Reading mutations in a minibinder against the glycosyltransferase YjiC

The target is the UDP:flavonoid glycosyltransferase YjiC (YdhE family) from Streptosporangiaceae, possibly one domain of it: MRVLVSTYGSRGDVEPLVGLAVRLRELGAEVRVCAPPDEDFAQRLAGVGVPLVPVGQSARALTTTAPPPSSADLPRRAAELIASQFDAVTAAAEGCDALVATGMMPAAAGARSVAEKLGIRSVSVTFQQLTLPSPHHPPLAYPGRPFPPEVTDNRVLWDLDAQSINALFGAALNTNRASIGLPAAGPTWP

The starting binder has 66 residues: MDIIDRIIEVLDVEFDSVDFPDEEFKEVVEDAKERLKKLGFKKVVLRIYRVKDSDDNYKVVYIYED

At the site, the binder's first helix lies against target Leu20, Arg23, Leu24 and Val100. Its second strand runs beside the target strand from Arg121 to Thr126, and its second helix meets the target loop from Pro133 to His136. All structures and binding effects here are model predictions, with nothing measured. Each round mutates the working design, the best binder so far, and is compared with it.

Q: Following Arg6Met in the first helix, how does predicted binding compare with the start?

A: It is better. Arg6 only grazes target Met1, whereas methionine settles against target Leu24 and Leu27. The binder shifts, and its Tyr62 gains a backbone hydrogen bond to target Thr126. A greasy side chain probably suits these leucines better than a charged one. This becomes the working design.

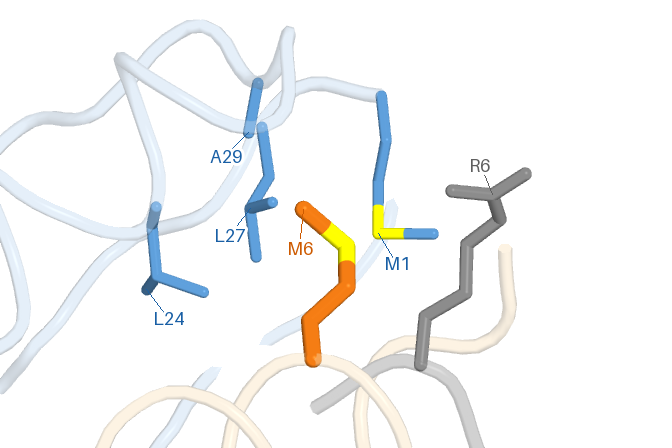
Arg6Met near target Met1, Leu24, Leu27 and Ala29, with the old side chain gray, the new one orange and target residues blue. These views use one predicted model apiece and draw its polar contacts as dashes; a bond that most other predictions lack is treated as absent in the text.

Q: In which direction does Lys59Arg, in the second strand, push predicted binding?

A: Nowhere; it stays about level. Arginine rests more fully on target Phe127 than lysine does, but trading one long, positive side chain for another appears to matter little. Lys59 stays.

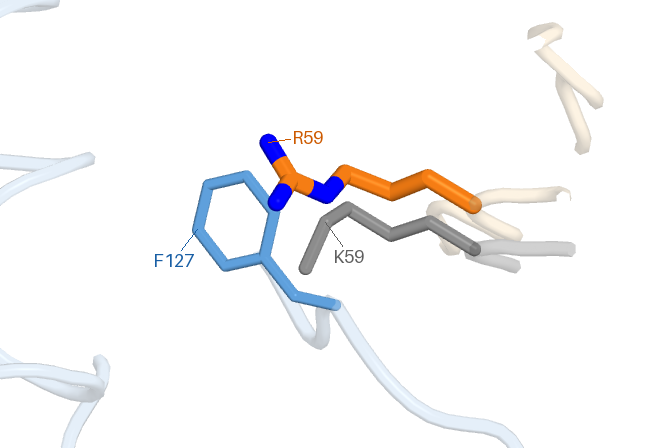
Lys59Arg beside target Phe127.

Q: Briefly: Phe25Arg/Tyr62Val/Glu65Asp and predicted binding?

A: The set impairs it. In the second helix, Arg25 brushes target Gln129, where phenylalanine had no steady contact. Val62 keeps the backbone bond to target Thr126, and Asp65 keeps the salt bridge to target Arg121. Binder Ile7 loses target Val125, but the contacts single out no culprit. The set is dropped.

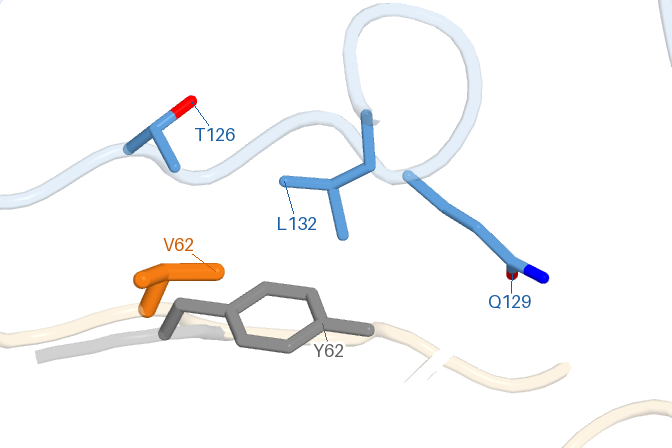
Tyr62Val with target Thr126, Gln129 and Leu132.

Q: True or false: Tyr62Phe, in the second strand, would boost predicted affinity.

A: False; it stays about level. Phenylalanine loses tyrosine's contact with target Leu132 but preserves the backbone bond to target Thr126, suggesting that the hydroxyl is dispensable. The working design is unchanged.

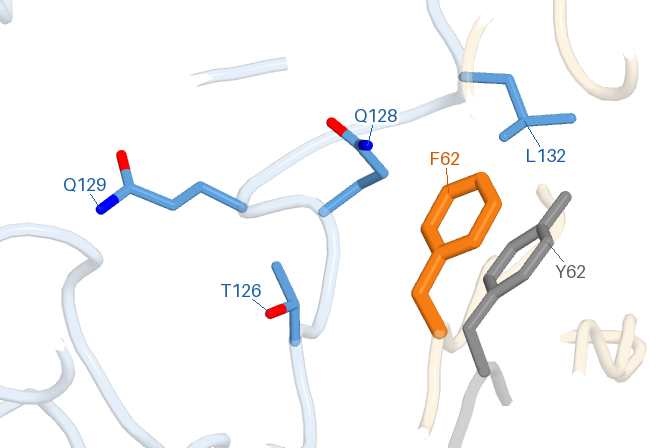
Tyr62Phe with target Thr126, Gln128, Gln129 and Leu132.

Q: Following Leu36Met/Ile63Phe/Tyr64Leu, how does the binder compare with the working design?

A: It is predicted to bind worse. Position 36, in the second helix, loses target Pro190, and position 63 trades target Val125 for Ser122. Leu64 gives up tyrosine's hydrogen bonds to target Ser124 and Thr126 and its contact with Pro190. The binder shifts, plausibly because the strand pairing is disturbed, and none of these is kept.

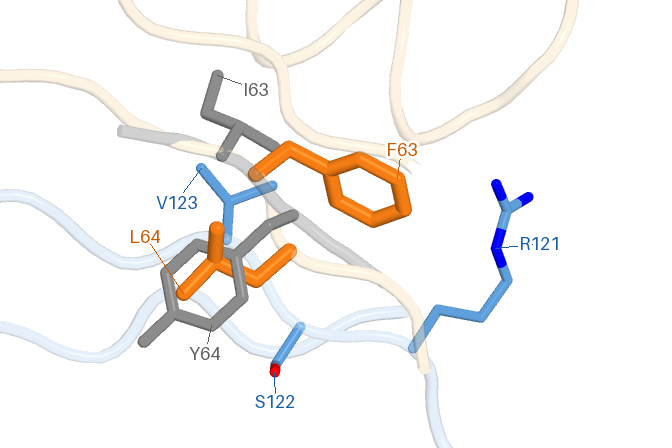
Tyr64Leu and Ile63Phe near target Arg121, Ser122 and Val123, with the old binder laid onto the new pose.

Q: In which direction does Val28Thr/Phe41Gln/Val60Lys push predicted binding?

A: Downward. In the second helix, Thr28 gains a hydrogen bond to target Ser134. However, loop residue 41 loses target Pro190, and Lys60 lies against target Gln129 and Leu132 without valine's backbone bond to Gln128. These losses may outweigh the gain, and the set is discarded.

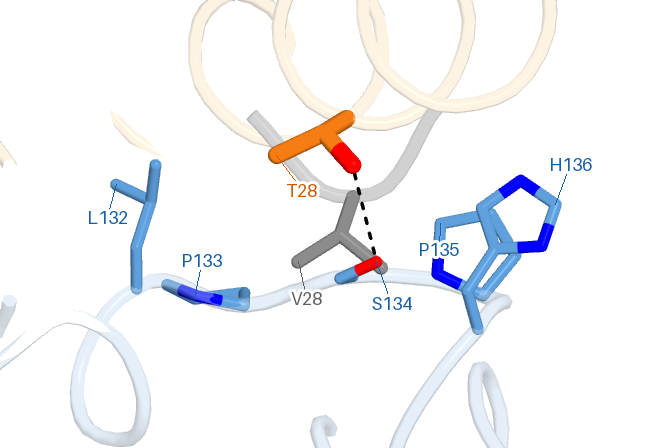
Val28Thr near target Leu132 through His136, with the old binder laid onto the new pose.

Q: Briefly: Glu9Asp/Arg35Ser/Ile63Pro and predicted binding?

A: The set impairs it. Asp9 loses a faint contact with target Leu27, while Ser35 sits closer against target Pro133. Pro63 leaves target Val125 and just skims Ser122 as the binder shifts. Proline lacks a backbone NH and fits strands poorly, making it a suspect, though it is not tested alone. Nothing carries forward.

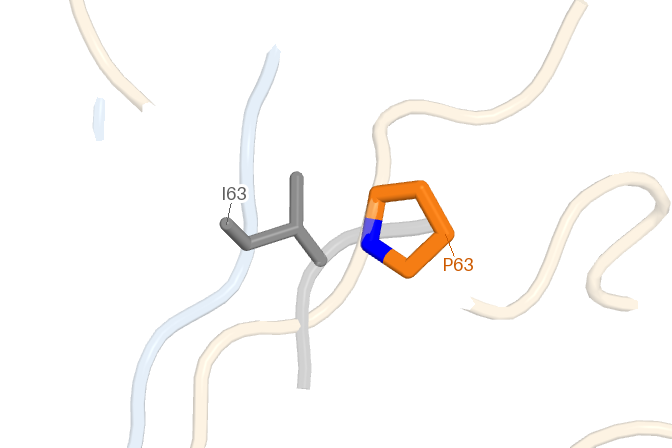
Ile63Pro, with the old binder laid onto the new pose and no target residue close enough to draw.

Q: True or false: Tyr62His would boost predicted affinity.

A: False; it goes down. Histidine loses the backbone bond to target Thr126 and the contact with Leu132, only grazing Ser124. Neighboring binder Val61 also loses target Phe127. Since phenylalanine is tolerated, the smaller, more polar ring seems less able to seat this strand. Tyr62 stays.

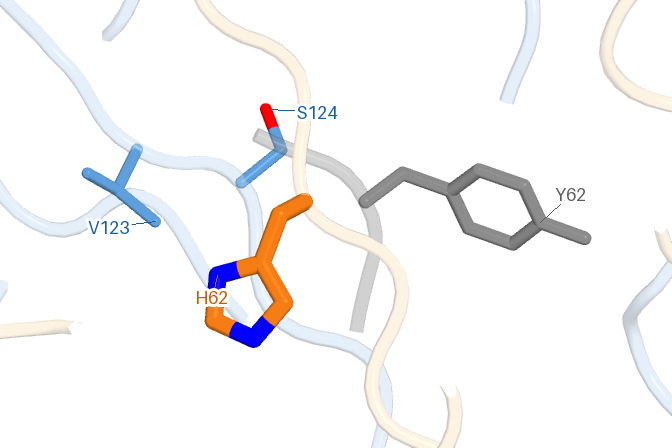
Tyr62His near target Val123 and Ser124, with the old binder laid onto the new pose.

Q: Following Val60Asn, in the second strand, how does predicted binding compare with the working design?

A: It is worse. Asparagine forms a hydrogen bond to target Gln129, but the backbone bond to target Gln128 disappears and the binder shifts. Valine favors strand geometry, which may matter more than a new polar contact. Val60 stays.

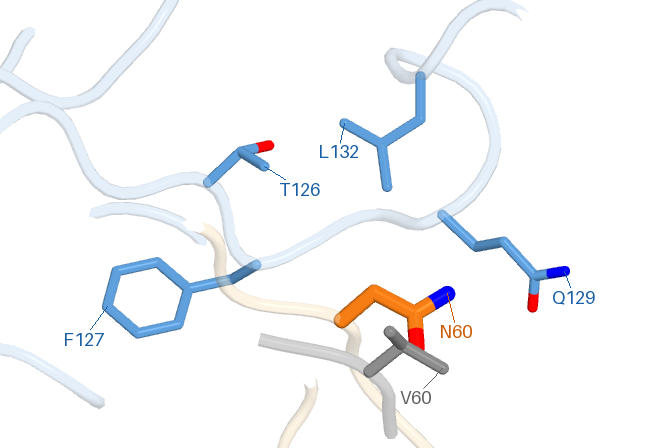
Val60Asn with target Thr126, Phe127, Gln129 and Leu132.

Q: In which direction does Leu36Thr/Lys59His/Val60Ala push predicted binding?

A: Sharply downward. Beforehand, Leu36 touches target Pro190, Lys59 skims Phe127 and Val60 bonds to the Gln128 backbone. The variant cannot be placed reliably, so its contacts offer no explanation. Shrinking hydrophobic side chains in both helix and strand may remove needed support. It is set aside.

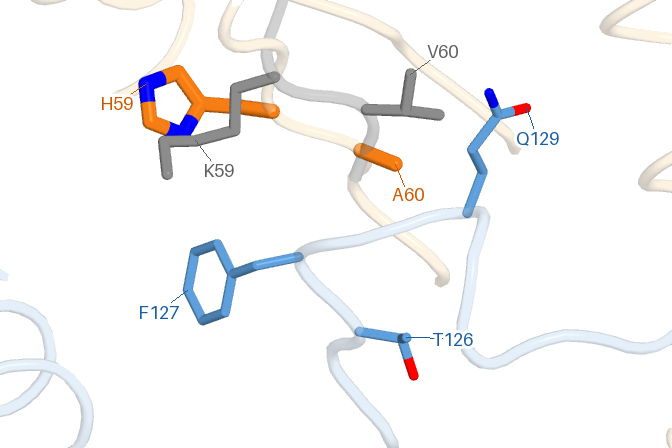
Val60Ala and Lys59His near target Thr126, Phe127 and Gln129, with the variant laid onto the earlier design's pose.

Q: Briefly: Ile3Glu, in the first helix, and predicted binding?

A: It impairs it. Isoleucine nestles among target Met1, Val3 and Leu24. Glutamate keeps only Met1 of these and sits near the negatively charged target Asp97, and the binder shifts. Lost hydrophobic contact and charge repulsion probably both contribute. Ile3 stays.

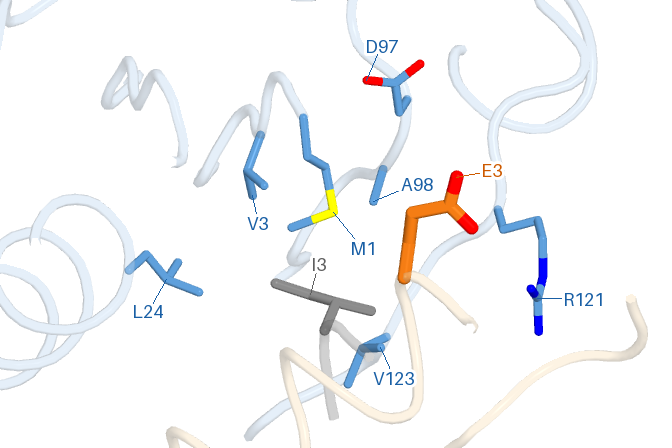
Ile3Glu among target Met1, Val3, Leu24, Asp97, Ala98, Arg121 and Val123.

Q: True or false: Arg35Tyr, in the second helix, would boost predicted affinity.

A: True, it goes up. Arginine hardly reaches target Pro133 in the working design, whereas tyrosine lies against it, and aromatic rings often pair well with proline. Binder Asp31 also gains a hydrogen bond to target Ser134, and binder Leu39 reaches Pro190. Although binder Ile7 loses target Val100 and Val125, Tyr35 joins the working design.

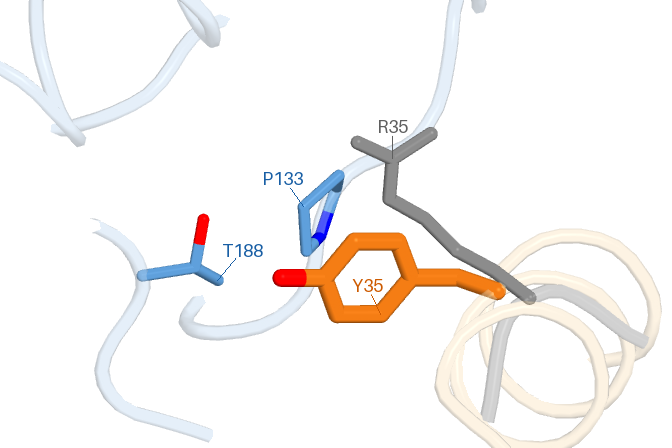
Arg35Tyr with target Pro133 and Thr188.

Q: Following Tyr62Phe, now alongside Tyr35, how does the binder compare with the working design?

A: It is predicted to bind comparably. Either ring touches target Thr126, Gln129 and Leu132, and the backbone bond to Thr126 persists. The hydroxyl again seems to add little, and Tyr62 remains.

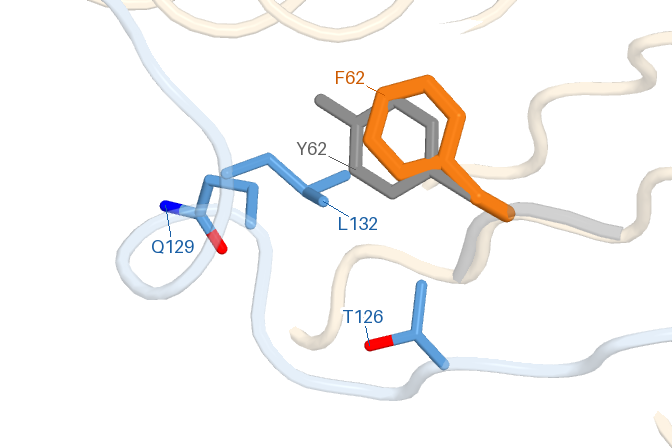
Tyr62Phe with target Thr126, Gln129 and Leu132.

Q: In which direction does Val10Ala/Leu39Asn/Asp66Asn push predicted binding?

A: Upward. Position 10 moves from target Leu20 and Arg23 to Arg23 and Leu24, while binder Ile7 regains target Val100, so the smaller alanine may let the first helix resettle. Asn39 keeps target Pro190 and adds a hydrogen bond to Thr188. Terminal residue 66 sheds a side-chain charge but has no steady contact either way. The credit cannot be divided, and all three carry forward.

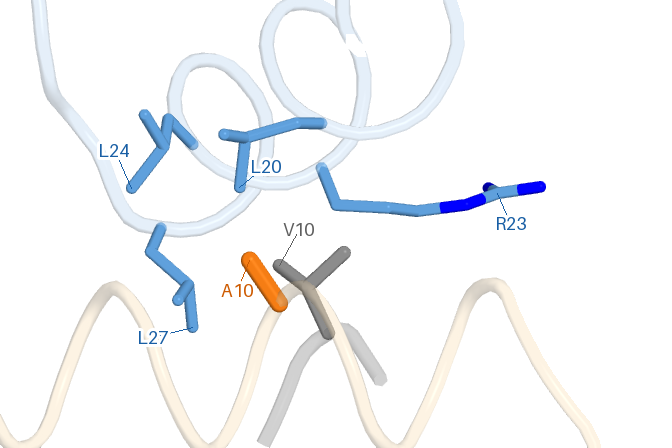
Val10Ala with target Leu20, Arg23, Leu24 and Leu27.

Q: Briefly: Glu9Met/Glu14Tyr/Leu36Tyr and predicted binding?

A: The set impairs it greatly. In the first helix, Met9 retains target Leu27, while Tyr14 touches target Pro16 and Gly19 but forfeits glutamate's salt bridge to Arg23. Tyr36 trades target Leu132 for Pro190, which binder Tyr35 and Asn39 lose. The missing salt bridge and crowding by the new ring at 36 are both plausible causes. The set is dropped.

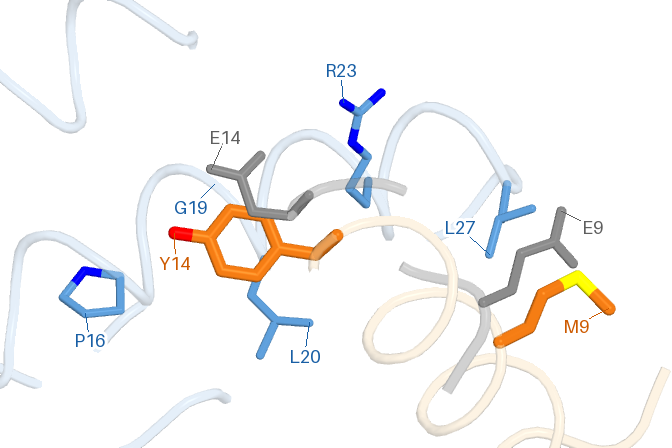
Glu14Tyr and Glu9Met with target Pro16, Gly19, Leu20, Arg23 and Leu27.

Q: True or false: Met1Gln/Leu36Val/Glu65Phe would boost predicted affinity.

A: False; it falls steeply. The binder's first residue only brushes target Met1 in either form. The shorter Val36 loses target Leu132, and Phe65, just past the second strand, cannot make glutamate's salt bridge to target Arg121. Binder Ile63 also loses target Val125. Either a lost anchor in the helix or the lost charge could be responsible, and none of the three is kept.

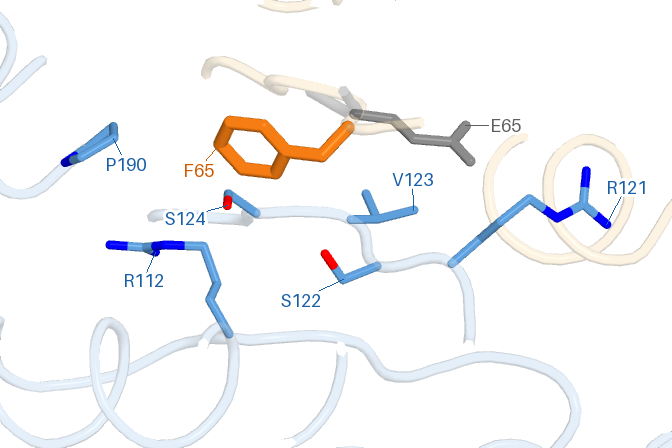
Glu65Phe with target Arg112, Arg121 through Ser124, and Pro190.

Q: Following Tyr62Phe in the design carrying Ala10, Asn39 and Asn66, how does predicted binding compare?

A: It is about the same. Phenylalanine keeps the backbone bond to target Thr126 and the contact with Leu132, and it leans further onto Thr126. The two rings appear interchangeable, and the working design stands.

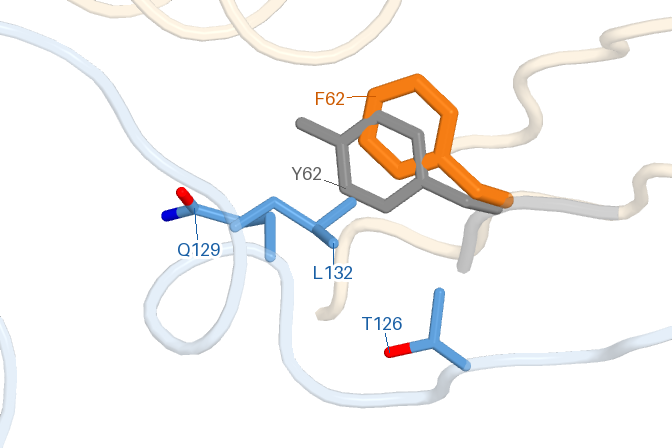
Tyr62Phe beside target Thr126, Gln129 and Leu132.

Q: In which direction does Val13Leu/Phe20Pro/Tyr62Phe push predicted binding?

A: Upward. In the first helix, the longer Leu13 keeps target Arg23 and also reaches Leu27, while binder Met6 regains target Leu24. Position 20 has no steady target contact before or after, though proline might stiffen its loop. Phe62 keeps its backbone bond and adds target Gln129. Since Tyr62Phe alone is neutral, the gain probably involves one or both of the others. All three are kept.

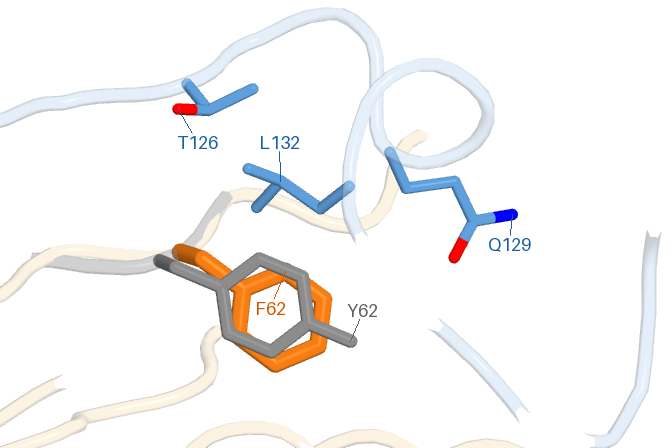
Tyr62Phe against target Thr126, Gln129 and Leu132.

The best design carries Arg6Met/Val10Ala/Val13Leu/Phe20Pro/Arg35Tyr/Leu39Asn/Tyr62Phe/Asp66Asn. It is predicted to bind far better than the start, with a confidently modelled interface: MDIIDMIIEALDLEFDSVDPPDEEFKEVVEDAKEYLKKNGFKKVVLRIYRVKDSDDNYKVVFIYEN

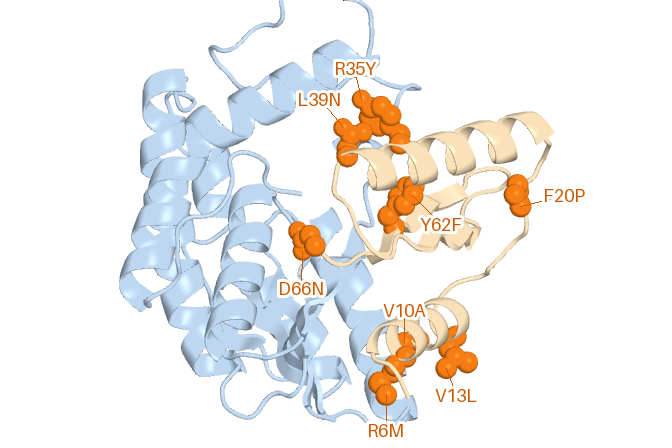
The whole final complex, with the target pale blue, the binder pale orange and side chains that differ from the start as orange spheres.

Along the first helix, the predictions favor hydrophobic side chains: Ile3 near target Met1 and Val123, and Met6 against target Leu24 and Leu27. Ala10 and Leu13 fit this pattern, though each arrives with other mutations. On the second helix they favor Tyr35 against target Pro133, with Leu36 beside target Leu132. Every replacement of Leu36 fares worse, but none is tested alone.

Along the second strand, the predictions favor Val60, tyrosine or phenylalanine at 62, and, less certainly, Ile63 and Tyr64, preserving backbone pairing with target Ser124 and Thr126. The best design also retains acidic Glu14 opposite target Arg23, and Asp2 and Glu65 opposite target Arg121.

The clearest things to avoid, by these predictions, are glutamate at binder position 3, asparagine at 60 and histidine at 62. Combinations that put proline in the strand, or replace Glu14 or Glu65 with an aromatic ring, also fare poorly. An added hydrogen bond is no assurance of better predicted binding when it comes at the expense of strand pairing.